# A helical minibinder against a DUF6984 protein

A phenylalanine on a loop, close to a tryptophan on a strand, marked the binding site on this DUF6984 domain-containing protein from Burkholderiaceae. Structures and effects on binding are presumably reasonable guesses from a prediction model, and none was measured.

Target sequence: MIQILAEERKKLLRRMGELGNFPSIKLVLDENLIVEDLNDGGMGSFKIILPLEYQGKNTGQSAIDVVSEDVDGVMLIASLFLNERGFPCEVDIWKVDFSTLVRLPTTWELANFPRFPGSGTGENSC

Starting 86-residue binder: QEEEEEFKYFRKKIVGKLIRKFMFLANLFAERIEDTERLRENVRRALEEIDELADEEISDEDIYKVAKELAEEIFEDMEEEIYEQQ

Backbone model:
């Protein structure tokens, strides 16, 4: 589903930008960003459809990983992917038992999660 | 022909992410289990099933459904093992 970036998702992006020191996130959050939900079984992952001036190929390597808990106590890992120009293009949200997300939390901290290694650039720009 | 290559690329990307996630699950349980032999076998089996999905005609949603079923089996089996070692 294509939609405007919701407030809870914006808070997550802002927190990742603060923890990882990515000023590019603050810059793009001044826009009314469009996002597309990823079909991940309802865990809440999304792709950011950036304005053309910021678009670039997804690097496929996570820039930062953060951890929280869902309301049912199950661990959540959120991973930020930047494009080759350093702008945010994808947020992967993984509930570790793969169950559906109940509520996206508003607090997140740095995770000890091995970064997704780059396997190549994506075909789709974001 | 180009559309088929793009389709395979997206499928491989999802599978690759799932492999990394199951490796992380292995690490989570490994900290709590004294003998990791059963954990390693369960994870290895799950990774083989996930890797095979790259070549199947199934939806992204169904890929994640399979991943969920595999994770449920691992969680159940490993929580039993942790309980028994107390």
């Amino acid at each position: 589903m294509i939609q405007i970036l919701a407030e809870e998702r914006k808070k997550l992006l802002r927190r990742m930008g603060e923890l990882g020191n990515f000023p590019s996130i603050k810059l793009v959050l001044d826009e009314n960003l469009i996002v597309e939900d990823l079909n991940d079984g309802g865990m809440g992952s999304f792709k950011i459809i950036l304005p053309l001036e910021y678009q670039g190929k997804n690097t496929g390597q996570s820039a930062i990983d953060v951890v929280s808990e869902d309301v049912d106590g199950v661990m959540l890992i959120a991973s930020l992917f930047l494009n080759e120009r350093g702008f945010p293009c994808e947020v992967d949200i993984w509930k570790v038992d793969f169950s559906t997300l109940v509520r996206l939390p508003t607090t997140w901290e740095l995770a000890n999660f091995p970064r997704f290694p780059g396997s190549g650039t994506g075909e789709n720009s974001c | 022909q180009e559309e088929e290559e793009e389709f395979k690329y997206f499928r491989k990307k999802i599978v690759g992410k799932l492999i990394r996630k199951f490796m992380f699950l292995a690490n989570l349980f490994a900290e709590r289990i004294e003998d990791t032999e059963r954990l390693r076998e369960n994870v290895r089996r799950a990774l083989e099933e996930i890797d095979e999905l790259a070549d199947e005609e199934i939806s992204d949603e169904d890929i994640y459904k399979v991943a969920k079923e595999l994770a449920e089996e691992i969680f159940e089996d490993m929580e039993e093992e942790i309980y028994e070692q107390q």

The binder's first and third helices flanked target F98, and the first also crossed target W94, F113 and F116. Mutations below refer to the binder, and each variant was built on and compared with the current lead, initially the starting design.

1. G16A+F24M+N27V altered the first helix, where F24 lay against target M75, I77, W94, F113 and P114, while G16 and N27 had no steady contacts. The variant was a better predicted binder and became the current lead. In a shifted pose, M24 met target W94, F113 and F116, V27 covered F113, P114 and F116, and A16 grazed the loop around S119. Binder R20 gained a hydrogen bond to target S79, although K13 and K17 each lost a salt bridge. Flexible methionine and nonpolar valine plausibly suited the aromatic patch, but no mutation could be credited alone.

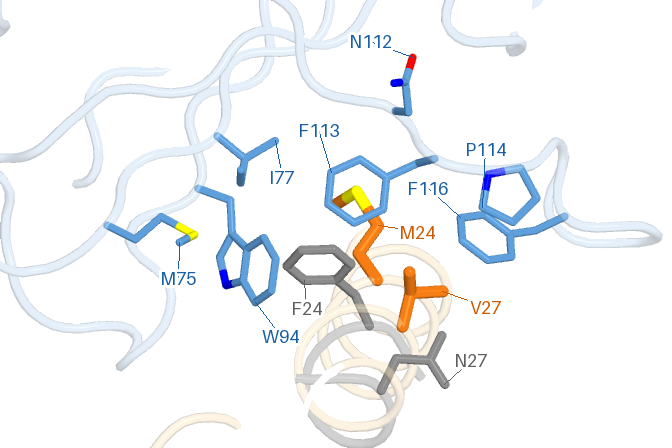
F24M and N27V near target W94, F113, P114 and F116, with old side chains gray, new ones orange and target residues blue. Only one of the repeated predictions is pictured each time, with dashes for its possible hydrogen bonds; some don't hold up in repeat predictions, and the text doesn't count them.

2. L25Y+F75L exchanged the residues resting on target W94 and V96, respectively. The modelled interface deteriorated sharply, and the binder could not be placed reliably. Tyrosine may have been too bulky beside the tryptophan.

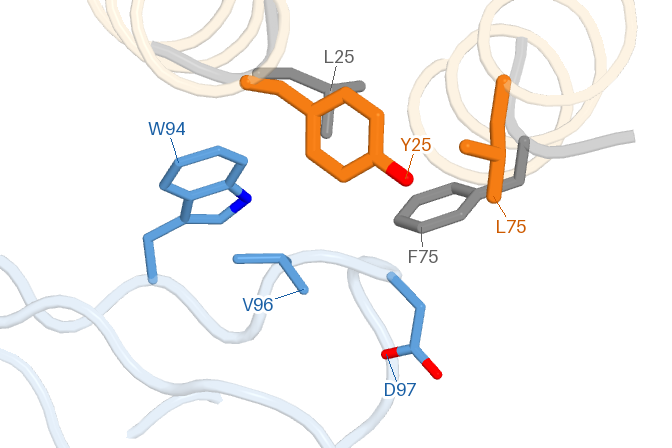
L25Y and F75L beside target W94, V96 and D97.

3. In K17F+Y64K+K68L, the outgoing K17 had paired with target E90, Y64 had hydrogen-bonded to the backbone of target N39, and K68 had touched target F98 and S99. The combination was predicted to be severely damaging. No dependable binding mode remained, perhaps because polar attachments on both helices were removed together.

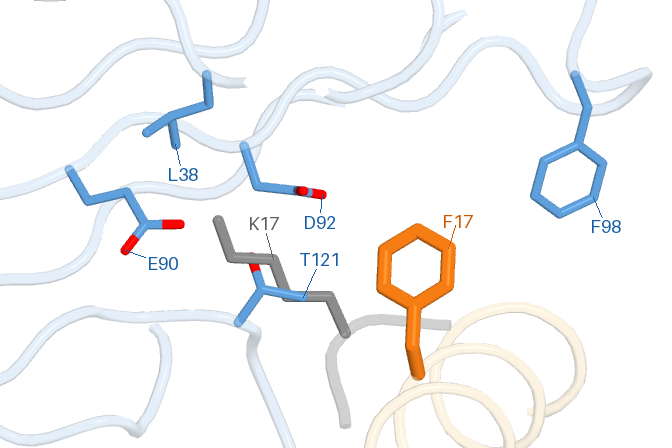
K17F with target E90, D92, F98 and T121.

4. K17Y+L28M replaced the lysine that touched target E90 and T121 and the leucine that met target M75, W94 and F113. This was a much poorer predicted binder. M28 kept the leucine's partners and added target I77, whereas Y17 retained only T121. The missing salt bridge was a likely cost, along with hydrogen bonds lost by binder K13 and R20.

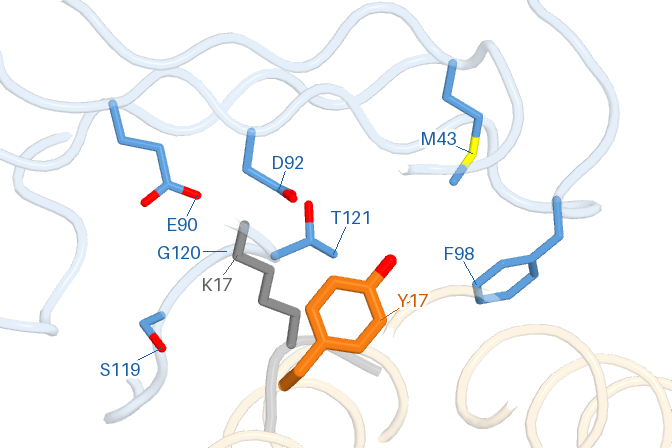
K17Y near target E90, D92 and T121.

5. K21P+M23F changed a lysine that paired with target D92 while lying along W94 and F98, and a methionine touching target F116. Predicted binding fell steeply, leaving the pose uncertain. Proline removed the charge and probably disturbed the helix as well.

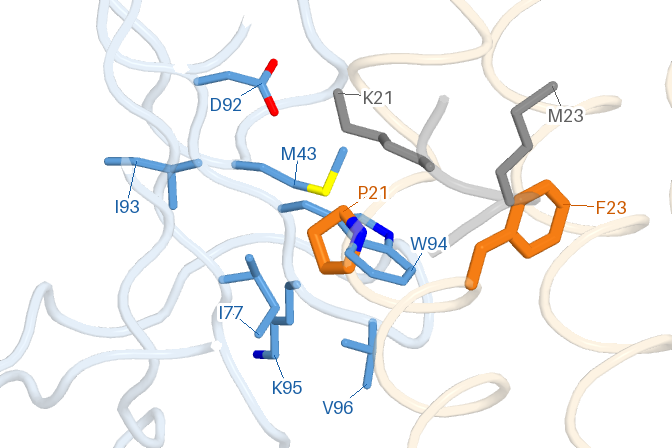
K21P and M23F, overlaid on the earlier pose, near target D92, W94 and V96.

6. K21I+F75Y revisited the lysine at target D92 and the phenylalanine at target V96. The pair was predicted to be highly damaging, and no trustworthy complex emerged. Isoleucine could supply nonpolar surface but could not compensate an acid, which may have contributed.

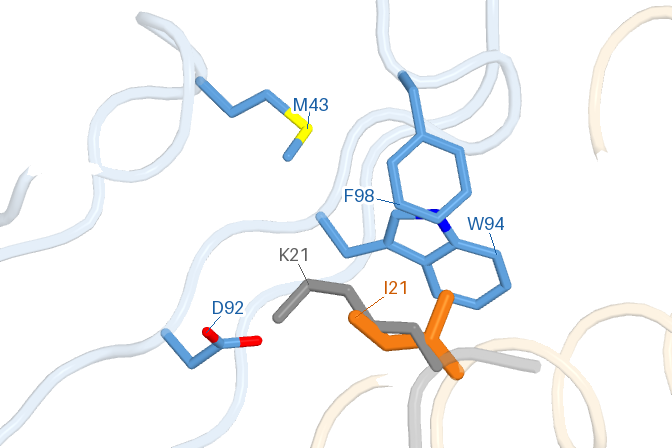
K21I among target M43, D92, W94 and F98.

7. M24L+E49R combined a change against target W94, F113 and F116 with one at a second-helix position lacking steady contacts. The modelled interface deteriorated. L24 kept the same partners and R49 found none, but binder R20 lost its hydrogen bonds to target S62 and S79. Branched leucine may have seated the helix differently, although the charge reversal could also have mattered.

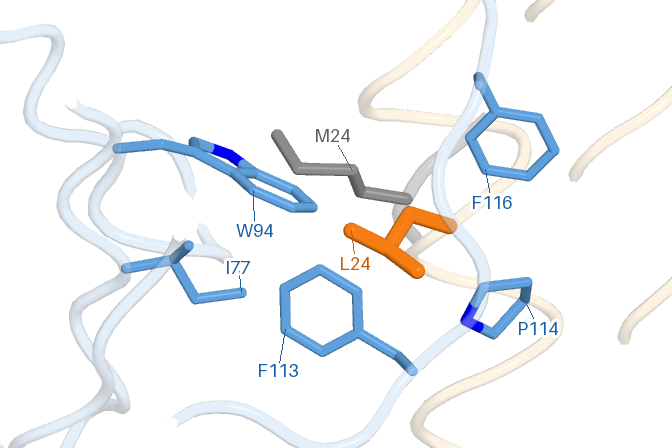
M24L facing target W94, F113 and F116.

8. L28F+D60Q+K68L involved the leucine at target M75, W94 and F113, an aspartate brushing target N39, and the lysine at target F98 and S99. The result was a poorer predicted binder. Q60 hydrogen-bonded to the backbone of target N39 as binder Y64 lost that bond, and L68 still touched F98. F28 only skimmed target M75 and F113 and left W94, suggesting that a rigid ring fitted badly.

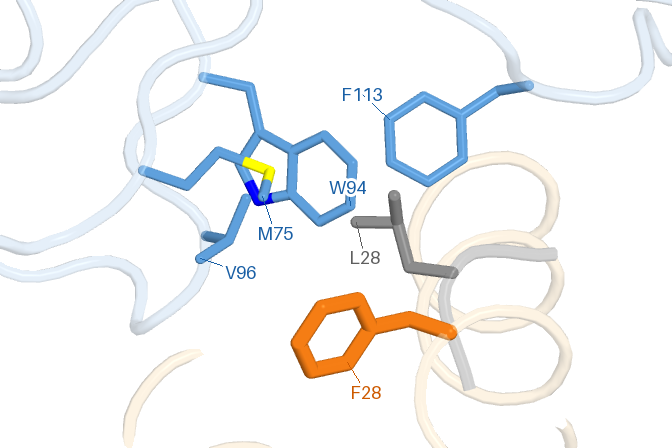
L28F near target M75, W94 and F113.

9. K21W+M23V substituted the partners of target D92 and F116, respectively. The modelled interface deteriorated greatly, with no credible placement of the binder. Tryptophan presumably crowded the neighbouring target rings while leaving D92 without its lysine.

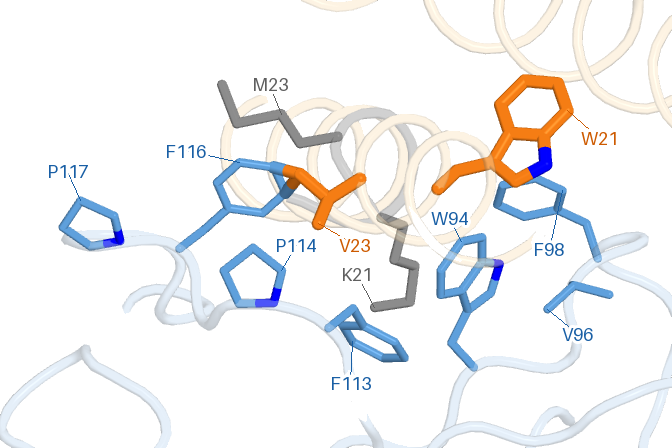
K21W and M23V with target W94, F98 and F116.

10. L28N+Y64K replaced the leucine in the target's M75, W94 and F113 cluster and the tyrosine along its N39–G41 loop. This was predicted to be very damaging, and the binder's position became unclear. A polar amide probably suited that oily cluster poorly, though losing the tyrosine may also have counted.

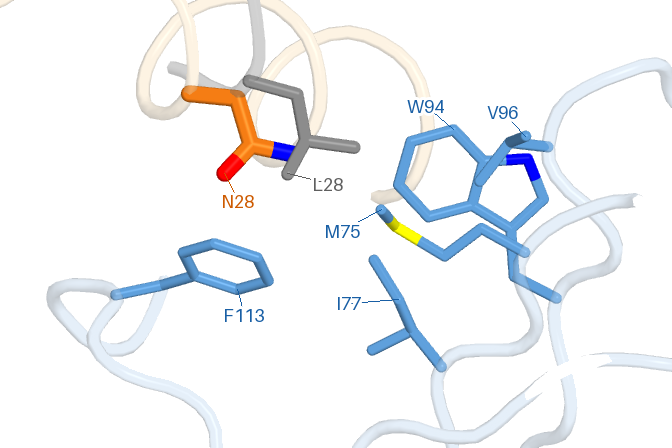
L28N beside target M75, W94 and F113.

11. L18R+R20Q+F22W changed L18 and F22, both against target F98, and R20, which paired with target D65 and hydrogen-bonded to S62 and S79. The variant was a far poorer predicted binder, without a well-defined pose. Charge and bulk around F98, or a neutral residue opposite D65, could each have been responsible.

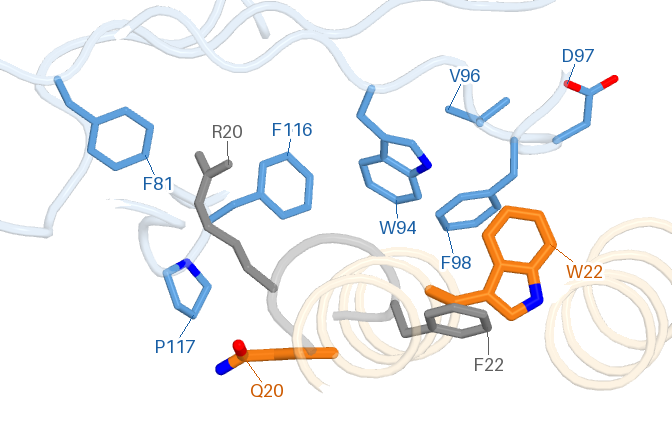
R20Q and F22W near target F81, F98 and F116.

12. R20H+F22A+F75A exchanged the arginine at target D65 and the rings touching target F98 and V96. A large loss of binding was predicted, and no convincing arrangement was found. The alanines stripped away nonpolar surface, and histidine probably lacked the arginine's reach and charge.

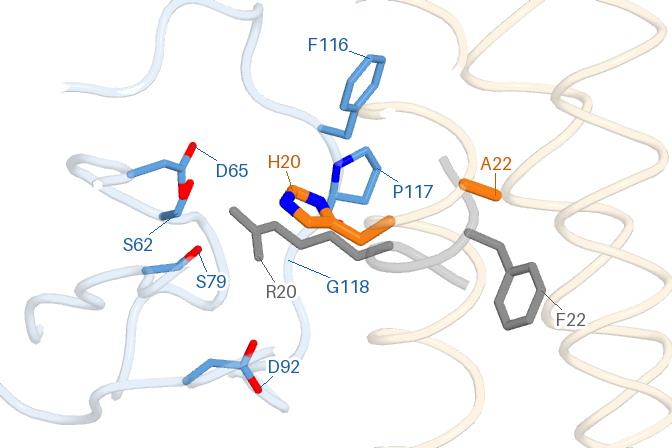
R20H and F22A with target S62, D65 and S79.

13. L18K+K21F+Y64N altered contacts with target F98, D92 and the N39 loop, respectively. The modelled interface deteriorated drastically, and the docking was unreliable. Plausibly, the chemistry was reversed twice over, with a charge facing a ring and a ring facing an acid.

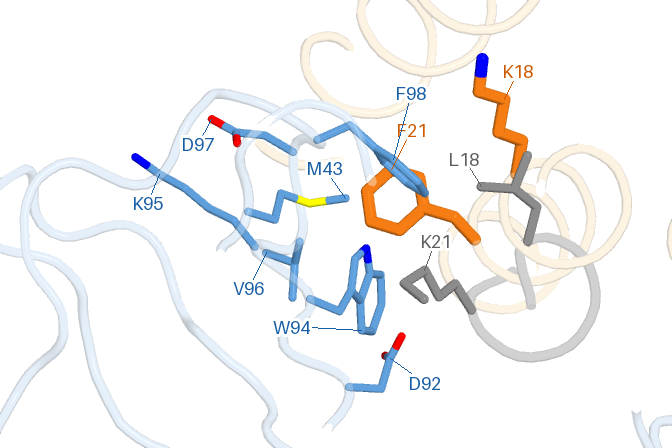
K21F and L18K, overlaid on the earlier pose, near target D92, W94 and F98.

14. D60P+E76K changed two third-helix acids, of which D60 grazed target N39 and E76 had no steady partner. The pair was predicted to be advantageous and was carried forward in the new current lead. The contacts did not explain the gain: P60 still only brushed N39, K76 found no partner, and binder Y64 lost its hold on N39. Proline may have steadied the start of the helix, or the reduced negative charge may have suited the acidic site.

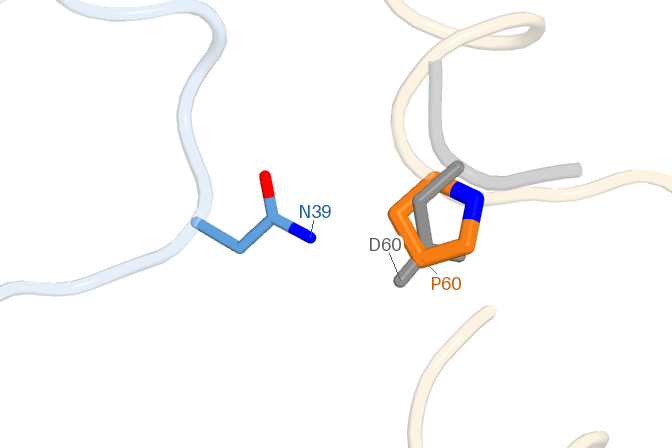
D60P next to target N39.

15. R20E+K21A replaced the residues forming salt bridges with target D65 and D92. This made a much poorer predicted binder. E20 paired with target R115 instead, A21 touched only W94, and binder K17 took over D92. These substitute pairings apparently could not make up for the originals.

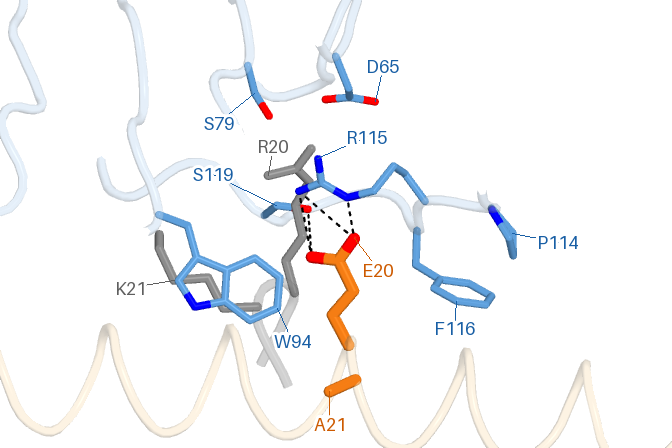
R20E and K21A with target D65, S79, W94 and R115.

16. M23R+L47I+F75L affected the methionine on target F116 and P117, a second-helix leucine without steady contacts, and the ring on target V96. The set was predicted to be damaging. R23 and I47 had no lasting partners, L75 moved to target D97, and binder R20 lost D65 and S79. Weaker nonpolar coverage was a likely cause. The survival of a pose with F75L also cast suspicion on L25Y in variant 2.

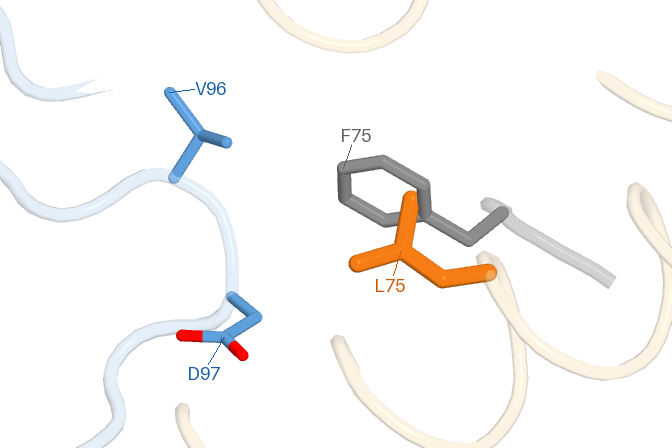
F75L near target V96 and D97.

17. A67R+F75Y enlarged the alanine against target F98 and added a hydroxyl to the ring at target V96. The modelled interface deteriorated severely, leaving no reliable pose. There may have been too little room for arginine, although F75Y also featured in the similar result of variant 6.

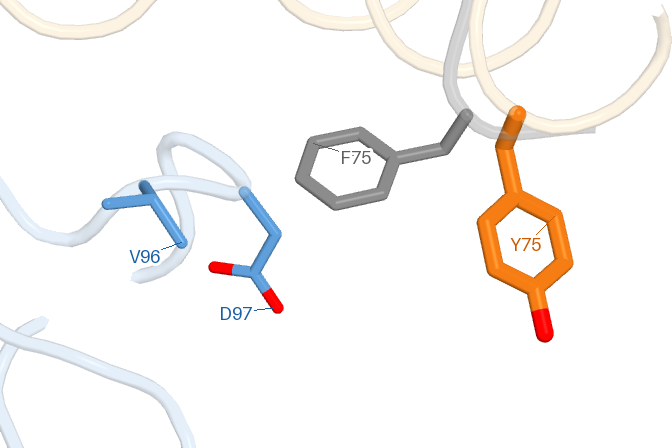
F75Y, overlaid on the earlier pose, beside target V96 and D97.

18. R20K+L25F changed the arginine linking target D65 and S79 and the leucine on target W94. It proved a far poorer predicted binder. K20 turned to the backbone of target G118, and F25 stayed on W94, while binder M23 and V27 lost contacts with the target's F113–F116 stretch. Positive charge alone seemed insufficient at position 20, though the larger ring may also have displaced the helix.

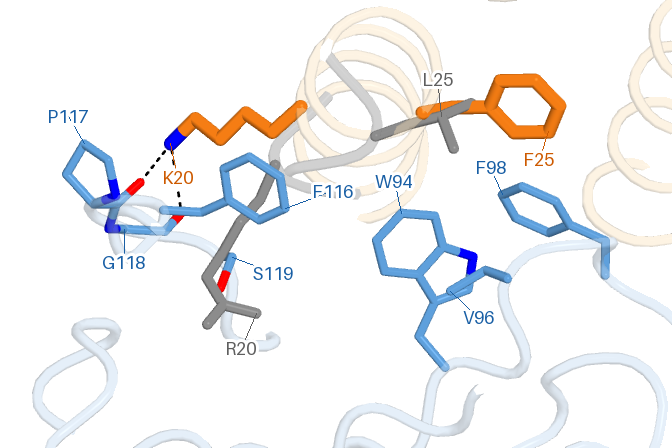
R20K and L25F near target W94, F116 and G118.

The best design was variant 14, carrying G16A+F24M+N27V+D60P+E76K. It was a better predicted binder than the starting design, and its interface was modelled with confidence.

Final sequence: QEEEEEFKYFRKKIVAKLIRKFMMLAVLFAERIEDTERLRENVRRALEEIDELADEEISPEDIYKVAKELAEEIFKDMEEEIYEQQ

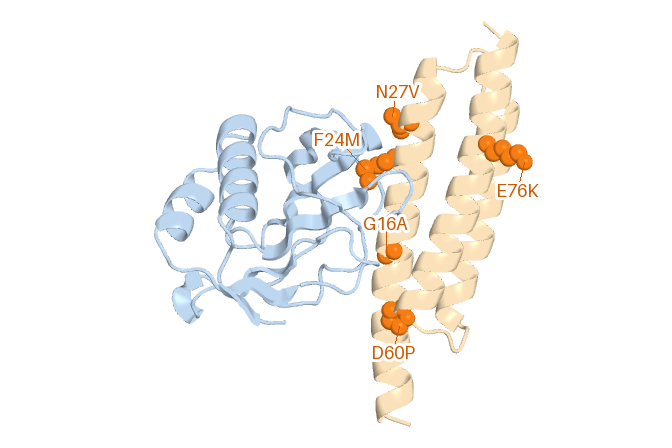
The final complex, with the target pale blue, the binder pale orange and the side chains that differ from the start as orange spheres.

The predictions favored a nonpolar binder face with basic residues reaching the target's acids. Binder L18, F22, a small A67, A71 and the chain of K68 surrounded target F98. Flexible or aliphatic M23, M24, L25, V27 and L28 covered the patch around target W94, F113 and F116, while F75 met target V96 and Y64 met target D40 and M43. The preferred charged partners were binder K17 for target E90, K21 for D92, and arginine specifically at position 20 for D65 and S79.

Because mutations always came in groups, these preferences remain inferences. The predictions argued against replacing those basic residues, placing aromatic rings at binder positions 25 or 28, shrinking or hydroxylating F75, and introducing charge at positions 18, 23 or 67.